Mutating a minibinder against dynein light chain roadblock-type 1

The target was dynein light chain roadblock-type 1 from Entomobryomorpha, a small accessory subunit of the dynein motor. Its binding site comprised an exposed strand edge, a neighboring helix and the loop between them.

Target sequence: MSEKEHKNSGPRIEDLMVVEKVESIIDRISGHKNVEGVIVCDKEGAAIQTTMDNTNTVMYAEGIRNAVIMGTSMVRDCDPTNDLLYIRIGSKKLEMLAHSDPDYLAIVIQSRIKAAKKEVEQNAI

Starting binder, 66 residues: MLRIRAGRARDLVVELAVDDDSDRTYRLENGELSIPMPKDVKSLRIRIYPKDGDPDDYIEFYARRR

Structure prediction before any mutation:
Amino acid sequence: MSEKEHKNSGPRIEDLMVVEKVESIIDRISGHKNVEGVIVCDKEGAAIQTTMDNTNTVMYAEGIRNAVIMGTSMVRDCDPTNDLLYIRIGSKKLEMLAHSDPDYLAIVIQSRIKAAKKEVEQNAI
Amino acid sequence: MLRIRAGRARDLVVELAVDDDSDRTYRLENGELSIPMPKDVKSLRIRIYPKDGDPDDYIEFYARRR
Repeated sequence: MSEKEHKNSGPRIEDLMVVEKVESIIDRISGHKNVEGVIVCDKEGAAIQTTMDNTNTVMYAEGIRNAVIMGTSMVRDCDPTNDLLYIRIGSKKLEMLAHSDPDYLAIVIQSRIKAAKKEVEQNAI
Repeated sequence: MLRIRAGRARDLVVELAVDDDSDRTYRLENGELSIPMPKDVKSLRIRIYPKDGDPDDYIEFYARRR
């Protein structure tokens, strides 16, 4: 009956970052559409595992660390019992999603150069 | 009190959703914005982008009580 599986057709990547072994997270996310890289860092910002070269890994990790500092400060100003869960940064060419976990920080780099709006807009309901 | 600073004065739009309510929009001029907050916030989404720029250039923060 339910022959359909909800496999990453449109799910948010942050849902794929549920706590799992770092290796499994990278494998699962790397197959997602338009993913150009996945970087897992410890809480100090050092890369634990990455699918990108060293130059890009350092560049993206540094940028996200700065955003985490800013976001954490803003959240604590509002309610110190809330935790920053994710940050999403968009630019013309790509988006970055950073998900904060108790033991690590996971960063996903996605290209914005998608096939123009995919055929999903073609479903004349 | 939510305080948002840009490192340089820019004309930015700040969209804010508290507890998954509808967004409220604010302007950030001269690099500082202070917004009074209710007590006991359960979730907070902040999206910031340039007023006259590409809205695809943005940063979004999301926080939630655990």

All structures and all shifts in binding described here came from computation, with nothing measured at the bench.

At the start, the binder's last strand, from Tyr58 to Arg65, ran along target residues Asp83 to Gly90, joined to them by backbone hydrogen bonds. Binder Phe61 reached between that target strand and the helix, while binder Leu2, Ile4, Met37, Leu44 and Ile46 covered the helix at Met74 and Cys78. Each round mutated the working design, meaning the best binder so far. Below, residues numbered up to 66 belong to the binder and higher ones to the target.

Round 1 tried Tyr58Leu and Arg64Glu in the last strand. Tyr58 had lain against target Arg88, Ile89 and Gly90 and hydrogen-bonded to Glu95, while Arg64 had paired its backbone with Asp83. The variant was predicted to bind far worse and could not be placed reliably on the target. A glutamate near Asp83 may have been repelled, but the two mutations could not be judged separately.

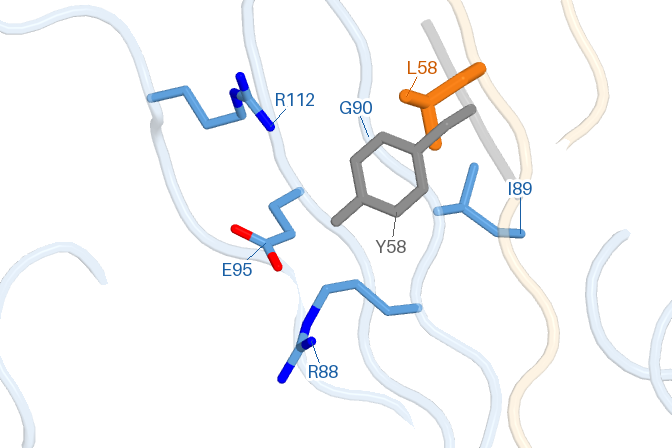
Tyr58Leu near target Arg88, Gly90 and Glu95, with the old side chain gray, the new one orange and target residues blue. Dashes in these pictures mark polar contacts in a single prediction; the text counts only contacts that most of the models share.

Round 2 combined Asp56Glu and Phe61Asn. Loop residue Asp56 had formed a salt bridge with target Arg112, and Phe61 had nestled among Met70, Gly71, Met74, Leu84 and Ile87. The calculation strongly disfavored the pair, and no dependable binding mode emerged. A small polar amide was probably a poor substitute for a ring in that hydrophobic pocket, though the longer acid at 56 may also have contributed.

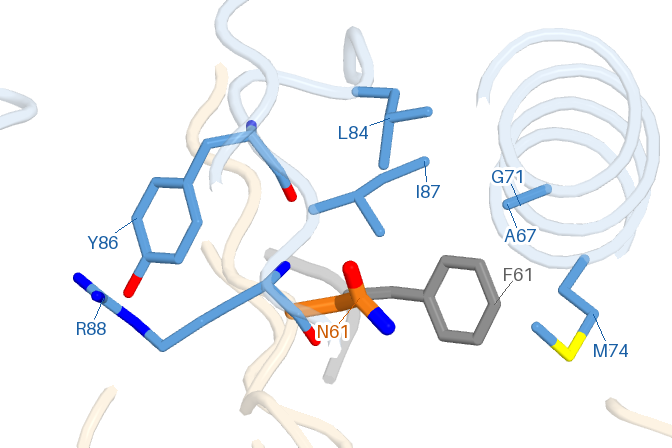
Phe61Asn, with the variant overlaid on the earlier pose, among target Gly71, Met74, Leu84 and Ile87.

Round 3 made Arg66Asn at the C-terminus, where the arginine had formed a salt bridge with target Asp83. Predicted binding was about the same, and the starting design stayed. Asn66 held no lasting contact, suggesting that this salt bridge, at a probably mobile chain end, was worth little.

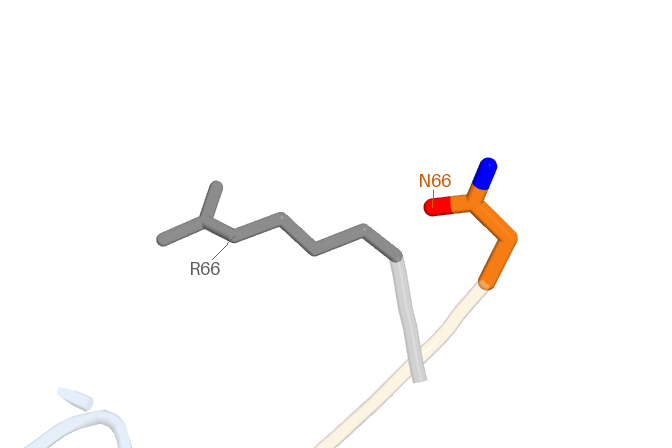
Arg66Asn, with the old binder overlaid on the new pose and no target residue near enough to draw.

Round 4 introduced Asp57Glu and Tyr58Phe. Loop residue Asp57 had only grazed target Gly90, Ser91 and Lys92, while Tyr58 had covered Arg88 to Gly90 and bonded to Glu95. The variant outperformed the start in silico and became the working design. Phe58 kept its backbone bond to Gly90 and its packing against Arg88 and Gly90, but gave up Ile89 and Glu95. Glu57 hardly reached the target, and binder Arg47 came close to the like-charged Arg88. These contacts did not explain the gain.

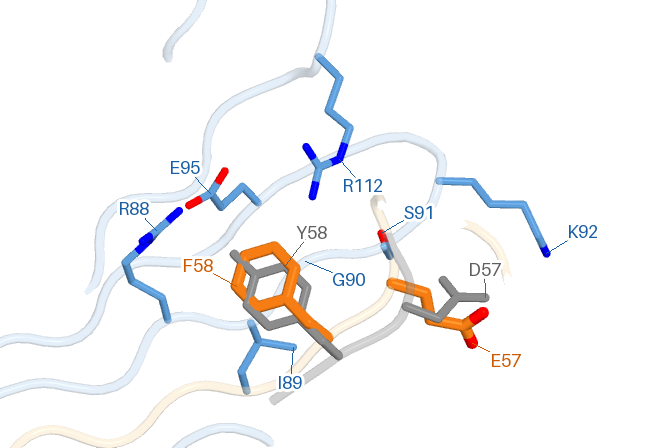
Tyr58Phe and Asp57Glu beside target Arg88, Gly90, Ser91 and Glu95.

Round 5 tested Lys42Thr, Leu44Phe and Tyr62His. Lys42 had brushed target Asn82, Leu44 had rested on Cys78, and Tyr62 had lain over Leu85 and Tyr86. This set underperformed by a wide margin in silico. Thr42 made no stable contact, Phe44 shifted to Val75, and His62 kept the strand pairing and hydrogen-bonded to Tyr86 but no longer packed against Leu85. Binder Val41 and Arg65 lost their backbone bonds to Asn82. Extra bulk at 44 may have displaced the target loop, and thinner packing at 62 may have added to the cost.

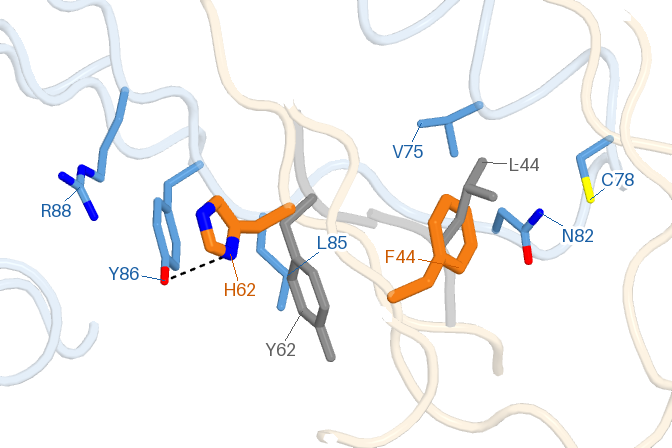
Tyr62His and Leu44Phe with target Val75, Cys78, Leu85 and Tyr86.

Round 6 paired Ala63Met with Arg65Asn. Ala63 had faced Val75 on the target helix, and Arg65 had made a salt bridge to Asp79 and a backbone bond to Asn82. Binding was predicted to be much worse, with no trustworthy placement of the binder. Methionine may have been too large for the space against the helix, although the loss of the arginine was an alternative explanation.

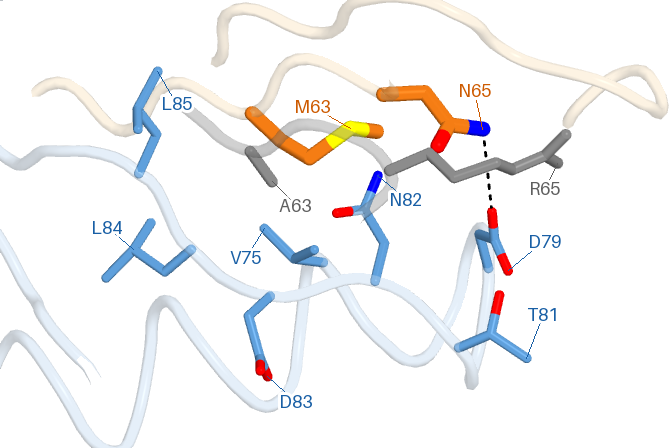
Ala63Met and Arg65Asn near target Val75, Asp79 and Asn82.

Round 7 made Ala63Gly alone, removing the methyl group that had touched target Val75. The calculation favored it, and it was carried forward. Gly63 only skimmed Val75 and Asp83 to Leu85, but binder Phe61 now reached Ala67 and Phe58 regained Ile89. Having no side chain here plausibly let the strand settle closer to the target, outweighing glycine's usual cost in a strand.

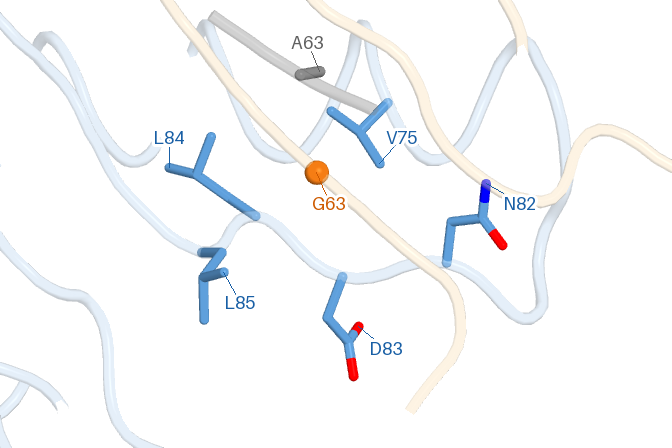
Ala63Gly opposite target Val75, Asp83, Leu84 and Leu85.

Round 8 brought Arg27Tyr, Ser43Thr and Phe58Tyr. Arg27 had made no regular target contact, Ser43 had grazed Asn82, and Phe58 had covered Arg88 to Gly90. The calculation was indifferent, so none was kept. Tyr27 and Thr43 stayed off the interface, and Tyr58 recovered the hydrogen bond to Glu95. That may have been offset elsewhere, since binder Glu60 lost a salt bridge to Arg88, Phe61 left Ala67 and Arg64 left Leu85.

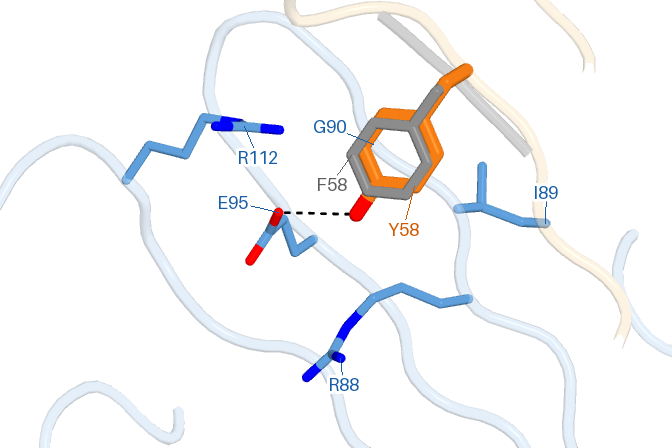
Phe58Tyr beside target Arg88, Ile89, Gly90 and Glu95.

Round 9 tried Ala17Gln, Lys42Glu and Arg65Lys. Ala17 had sat outside the interface, Lys42 had lightly touched target Asn82, and Arg65 had engaged Asp79, Thr81 and Asn82. The variant performed on a par with the working design in silico and was set aside. Lys65 reproduced the arginine's contacts, Gln17 and Glu42 remained peripheral, and Phe61 slipped off Ala67. Lysine appeared to be an adequate stand-in at 65.

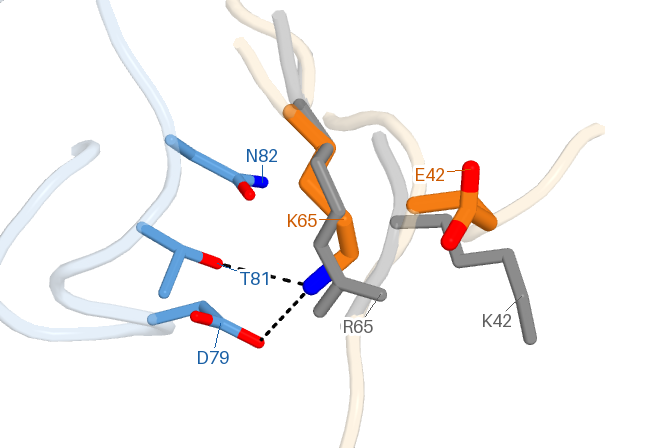
Arg65Lys and Lys42Glu by target Asp79, Thr81 and Asn82.

Round 10 made Met1Tyr at the N-terminus, where methionine had been in marginal contact with target Asp77. It was predicted to bind worse. Tyr1 touched Asp77 just as faintly, so the contacts offered no reason for the decline.

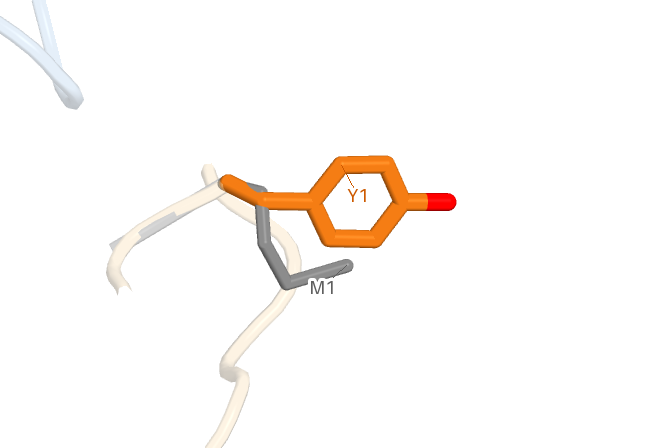
Met1Tyr, with no target residue close enough to appear.

Round 11 regrouped Ala17Gln, Phe58Tyr and Arg65Lys. Ala17 had lacked a target partner, Phe58 had lain along Arg88 to Gly90, and Arg65 had held the loop at Asp79, Thr81 and Asn82. The prediction hardly moved, and the working design stood. Tyr58 again bonded to Glu95, and Phe61 again left Ala67. Lys65 kept its hydrogen bonds but this time missed the Asp79 salt bridge, which therefore seemed dispensable in this setting.

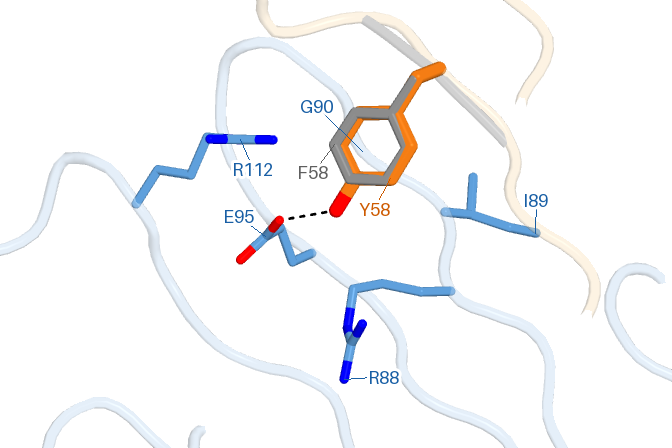
Phe58Tyr with target Arg88, Gly90, Glu95 and Arg112.

Round 12 mutated three strand positions with Val18Leu, Leu44Val and Pro50Lys. Only Leu44 had steadily touched the target, at Val75 and Cys78. The variant was predicted to bind better, and all three mutations entered the working design. Val44 kept both helix contacts, while Leu18 and Lys50 stayed outside the interface. Binder Met1 gained a backbone bond to Asp77, Val41 packed against Asp79, Glu57 met Ser91, and Asp40 no longer sat near the like-charged Asp79. Phe58 lost Ile89 and Phe61 lost Ala67. The smaller valine may have allowed a closer fit, or replacing proline may have steadied its strand, but no mutation could be credited alone.

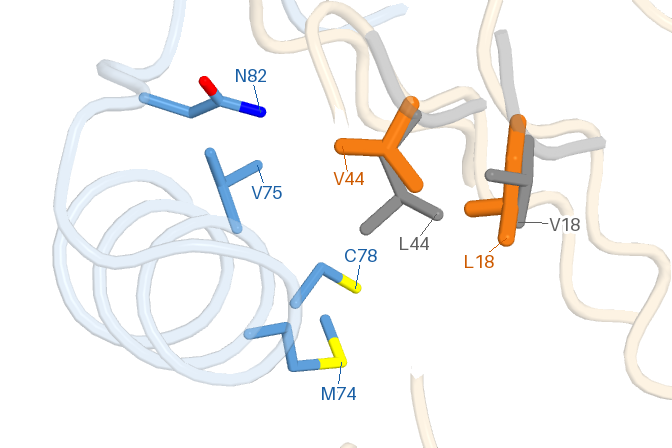
Leu44Val and Val18Leu, shown with target Met74, Val75 and Cys78.

Round 13 combined Met37Ile and Arg66Asn. Loop residue Met37 had leaned on target Cys78, and Arg66 had made a backbone bond to Thr81 and a salt bridge to Asp83. The pair was neither favored nor disfavored by the calculation and was not retained. Ile37 still covered Cys78, Asn66 hydrogen-bonded to Asp83, and Val41 stopped packing against Asp79. Once more, the terminal charge looked optional.

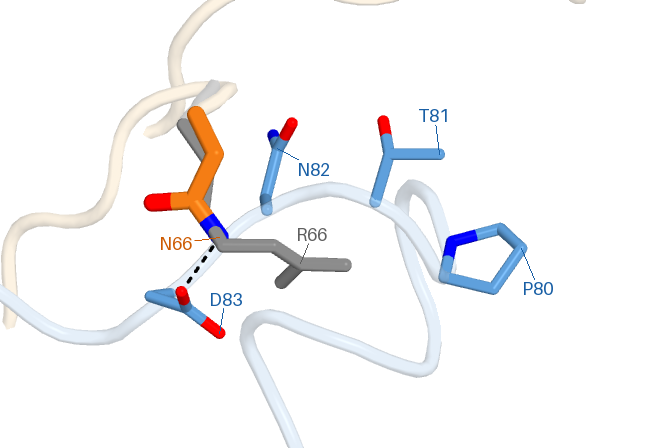
Arg66Asn next to target Pro80, Thr81, Asn82 and Asp83.

Round 14 tested Asp54Ala and Phe58Lys. Asp54 had brushed target Lys92 from a loop, and Phe58 had rested on Arg88 and Gly90. Predicted binding was essentially level, leaving the working design in place. Ala54 had no stable contact, and Lys58 lost the packing but kept the backbone bond to Gly90. Binder Asp56 lost its backbone bond to Ser91, while Glu60 gained packing on Tyr86 and Arg47 was no longer near Arg88. A ring at 58 was apparently unnecessary here, perhaps because the strand pairing survived.

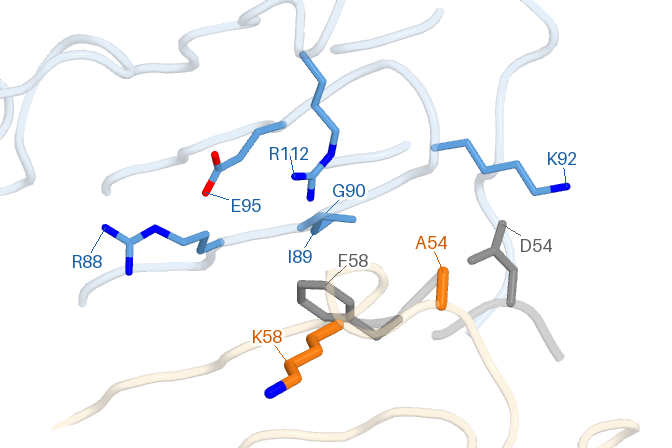
Phe58Lys and Asp54Ala near target Arg88, Gly90, Lys92 and Glu95.

Round 15 introduced Leu2Tyr, Lys42His and Ile46Met. Leu2, in the first strand, had covered target Met74 and Cys78, Lys42 had grazed Asn82, and Ile46 had pressed on Met74. The calculation heavily disfavored the variant. His42 and Met46 kept similar contacts, but Tyr2 came away from the target. Binder Met1 and Arg3 lost their bonds to Asp77 and Ile4 left Met74, although Arg45 gained a bond to Tyr86. The larger, more polar tyrosine probably lifted the first strand off the helix.

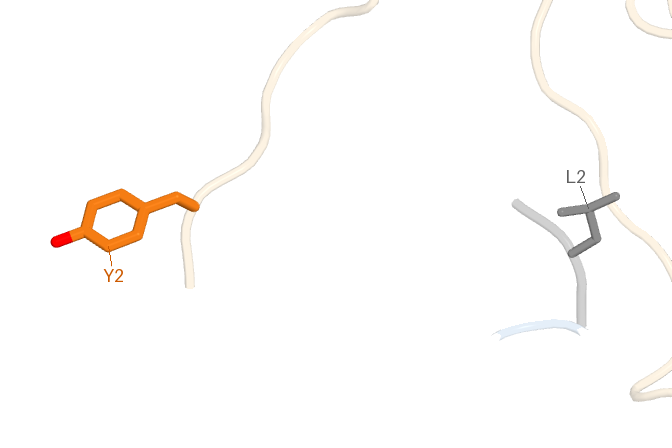
Leu2Tyr, with the old binder superposed on the new pose and no target residue within drawing range.

Round 16 paired Val44Ala with Arg65Lys. Val44 had touched target Val75 and Cys78, and Arg65 had bonded to Asp79, Thr81 and Asn82. The variant roughly matched the working design in silico and was not adopted. Ala44 reached only Cys78, Lys65 lacked the salt bridge, Arg66 lost its bond to Thr81, and Asp40 again neared Asp79. New packing of binder Ile48 on Met74 may have compensated, and a small residue at 44 seemed tolerable.

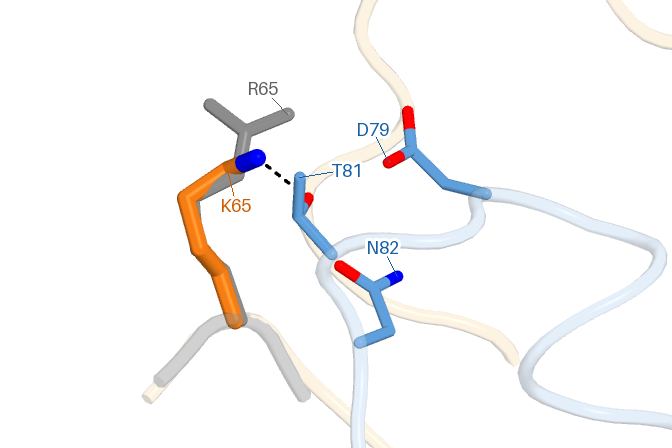
Arg65Lys beside target Asp79, Thr81 and Asn82.

Round 17 tried Leu2Val and Val41Thr. Leu2 had lain on target Met74 and Cys78, and loop residue Val41 had packed against Asp79 with backbone bonds to Asp79 and Asn82. This pair underperformed in silico. Val2 touched Asp77 and Cys78 but missed Met74, Thr41 traded the loop bonds for contact with Cys78, and Met1 lost its bond to Asp77. Either the shorter reach at 2 or the looser hold on the target loop could have been responsible.

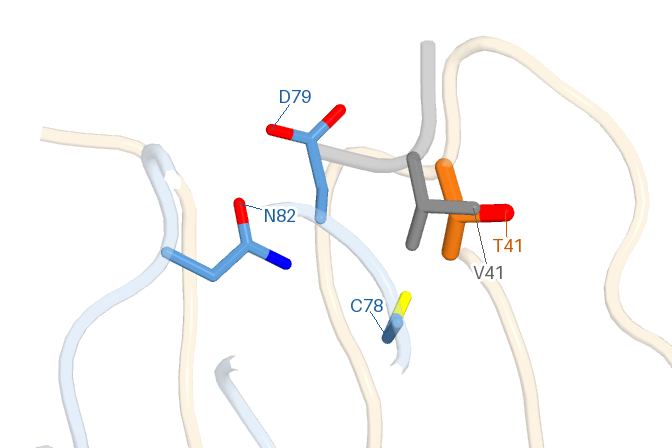
Val41Thr near target Cys78, Asp79 and Asn82.

Round 18 made Leu2Phe, Phe61Pro and Arg66Lys. Leu2 had covered target Met74 and Cys78, Phe61 had filled the pocket between helix and strand, and Arg66 had engaged Thr81 and Asp83. The variant was predicted to bind far worse, and its position on the target was uncertain. Proline was the likeliest cause, since it removes the aromatic anchor and tends to distort a strand, though bulk at 2 may also have hurt.

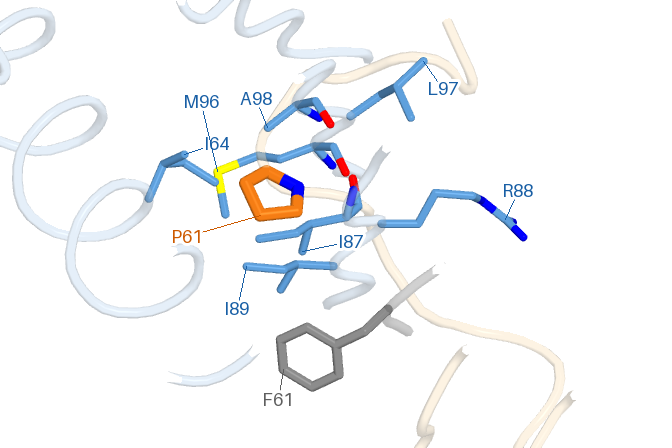
Phe61Pro, with the variant overlaid on the earlier pose, shown with target Ile87, Arg88 and Ile89.

The best design overall came from round 12 and carried Val18Leu, Leu44Val, Pro50Lys, Asp57Glu, Tyr58Phe and Ala63Gly. It was predicted to bind far better than the start, with a confidently modelled interface.

Final binder: MLRIRAGRARDLVVELALDDDSDRTYRLENGELSIPMPKDVKSVRIRIYKKDGDPDEFIEFYGRRR

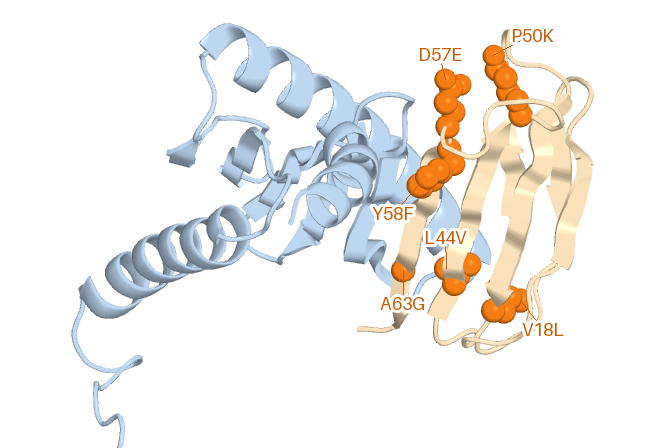
The final complex, with the target pale blue, the binder pale orange and side chains that differ from the start as orange spheres.

For this target, the predictions favored a binder strand, positions 58 to 64, that paired its backbone with the target edge from Asp83 to Gly90. They favored Phe61 in the hydrophobic pocket around Met74, Leu84 and Ile87, Tyr62 across Leu85 and Tyr86, and glycine at 63 opposite Val75, the only gain traced to a single mutation. Against the target helix they favored aliphatic side chains of modest size, with leucine at 2 and valine or alanine at 44, supported by Ile4, Met37 and Ile46. At the rim, the preferred designs kept Asp56 paired with target Arg112 and Val41 and a basic residue at 65 bonded to the loop around Asn82. Position 58 accepted phenylalanine, tyrosine or lysine, and 66 accepted asparagine.

The calculation disfavored tyrosine at 1. It also disfavored variants carrying asparagine or proline at 61, an aromatic ring at 2 or 44, valine at 2 with threonine at 41, methionine at 63 with asparagine at 65, or leucine at 58 with glutamate at 64, although these mutations were seen only in combinations.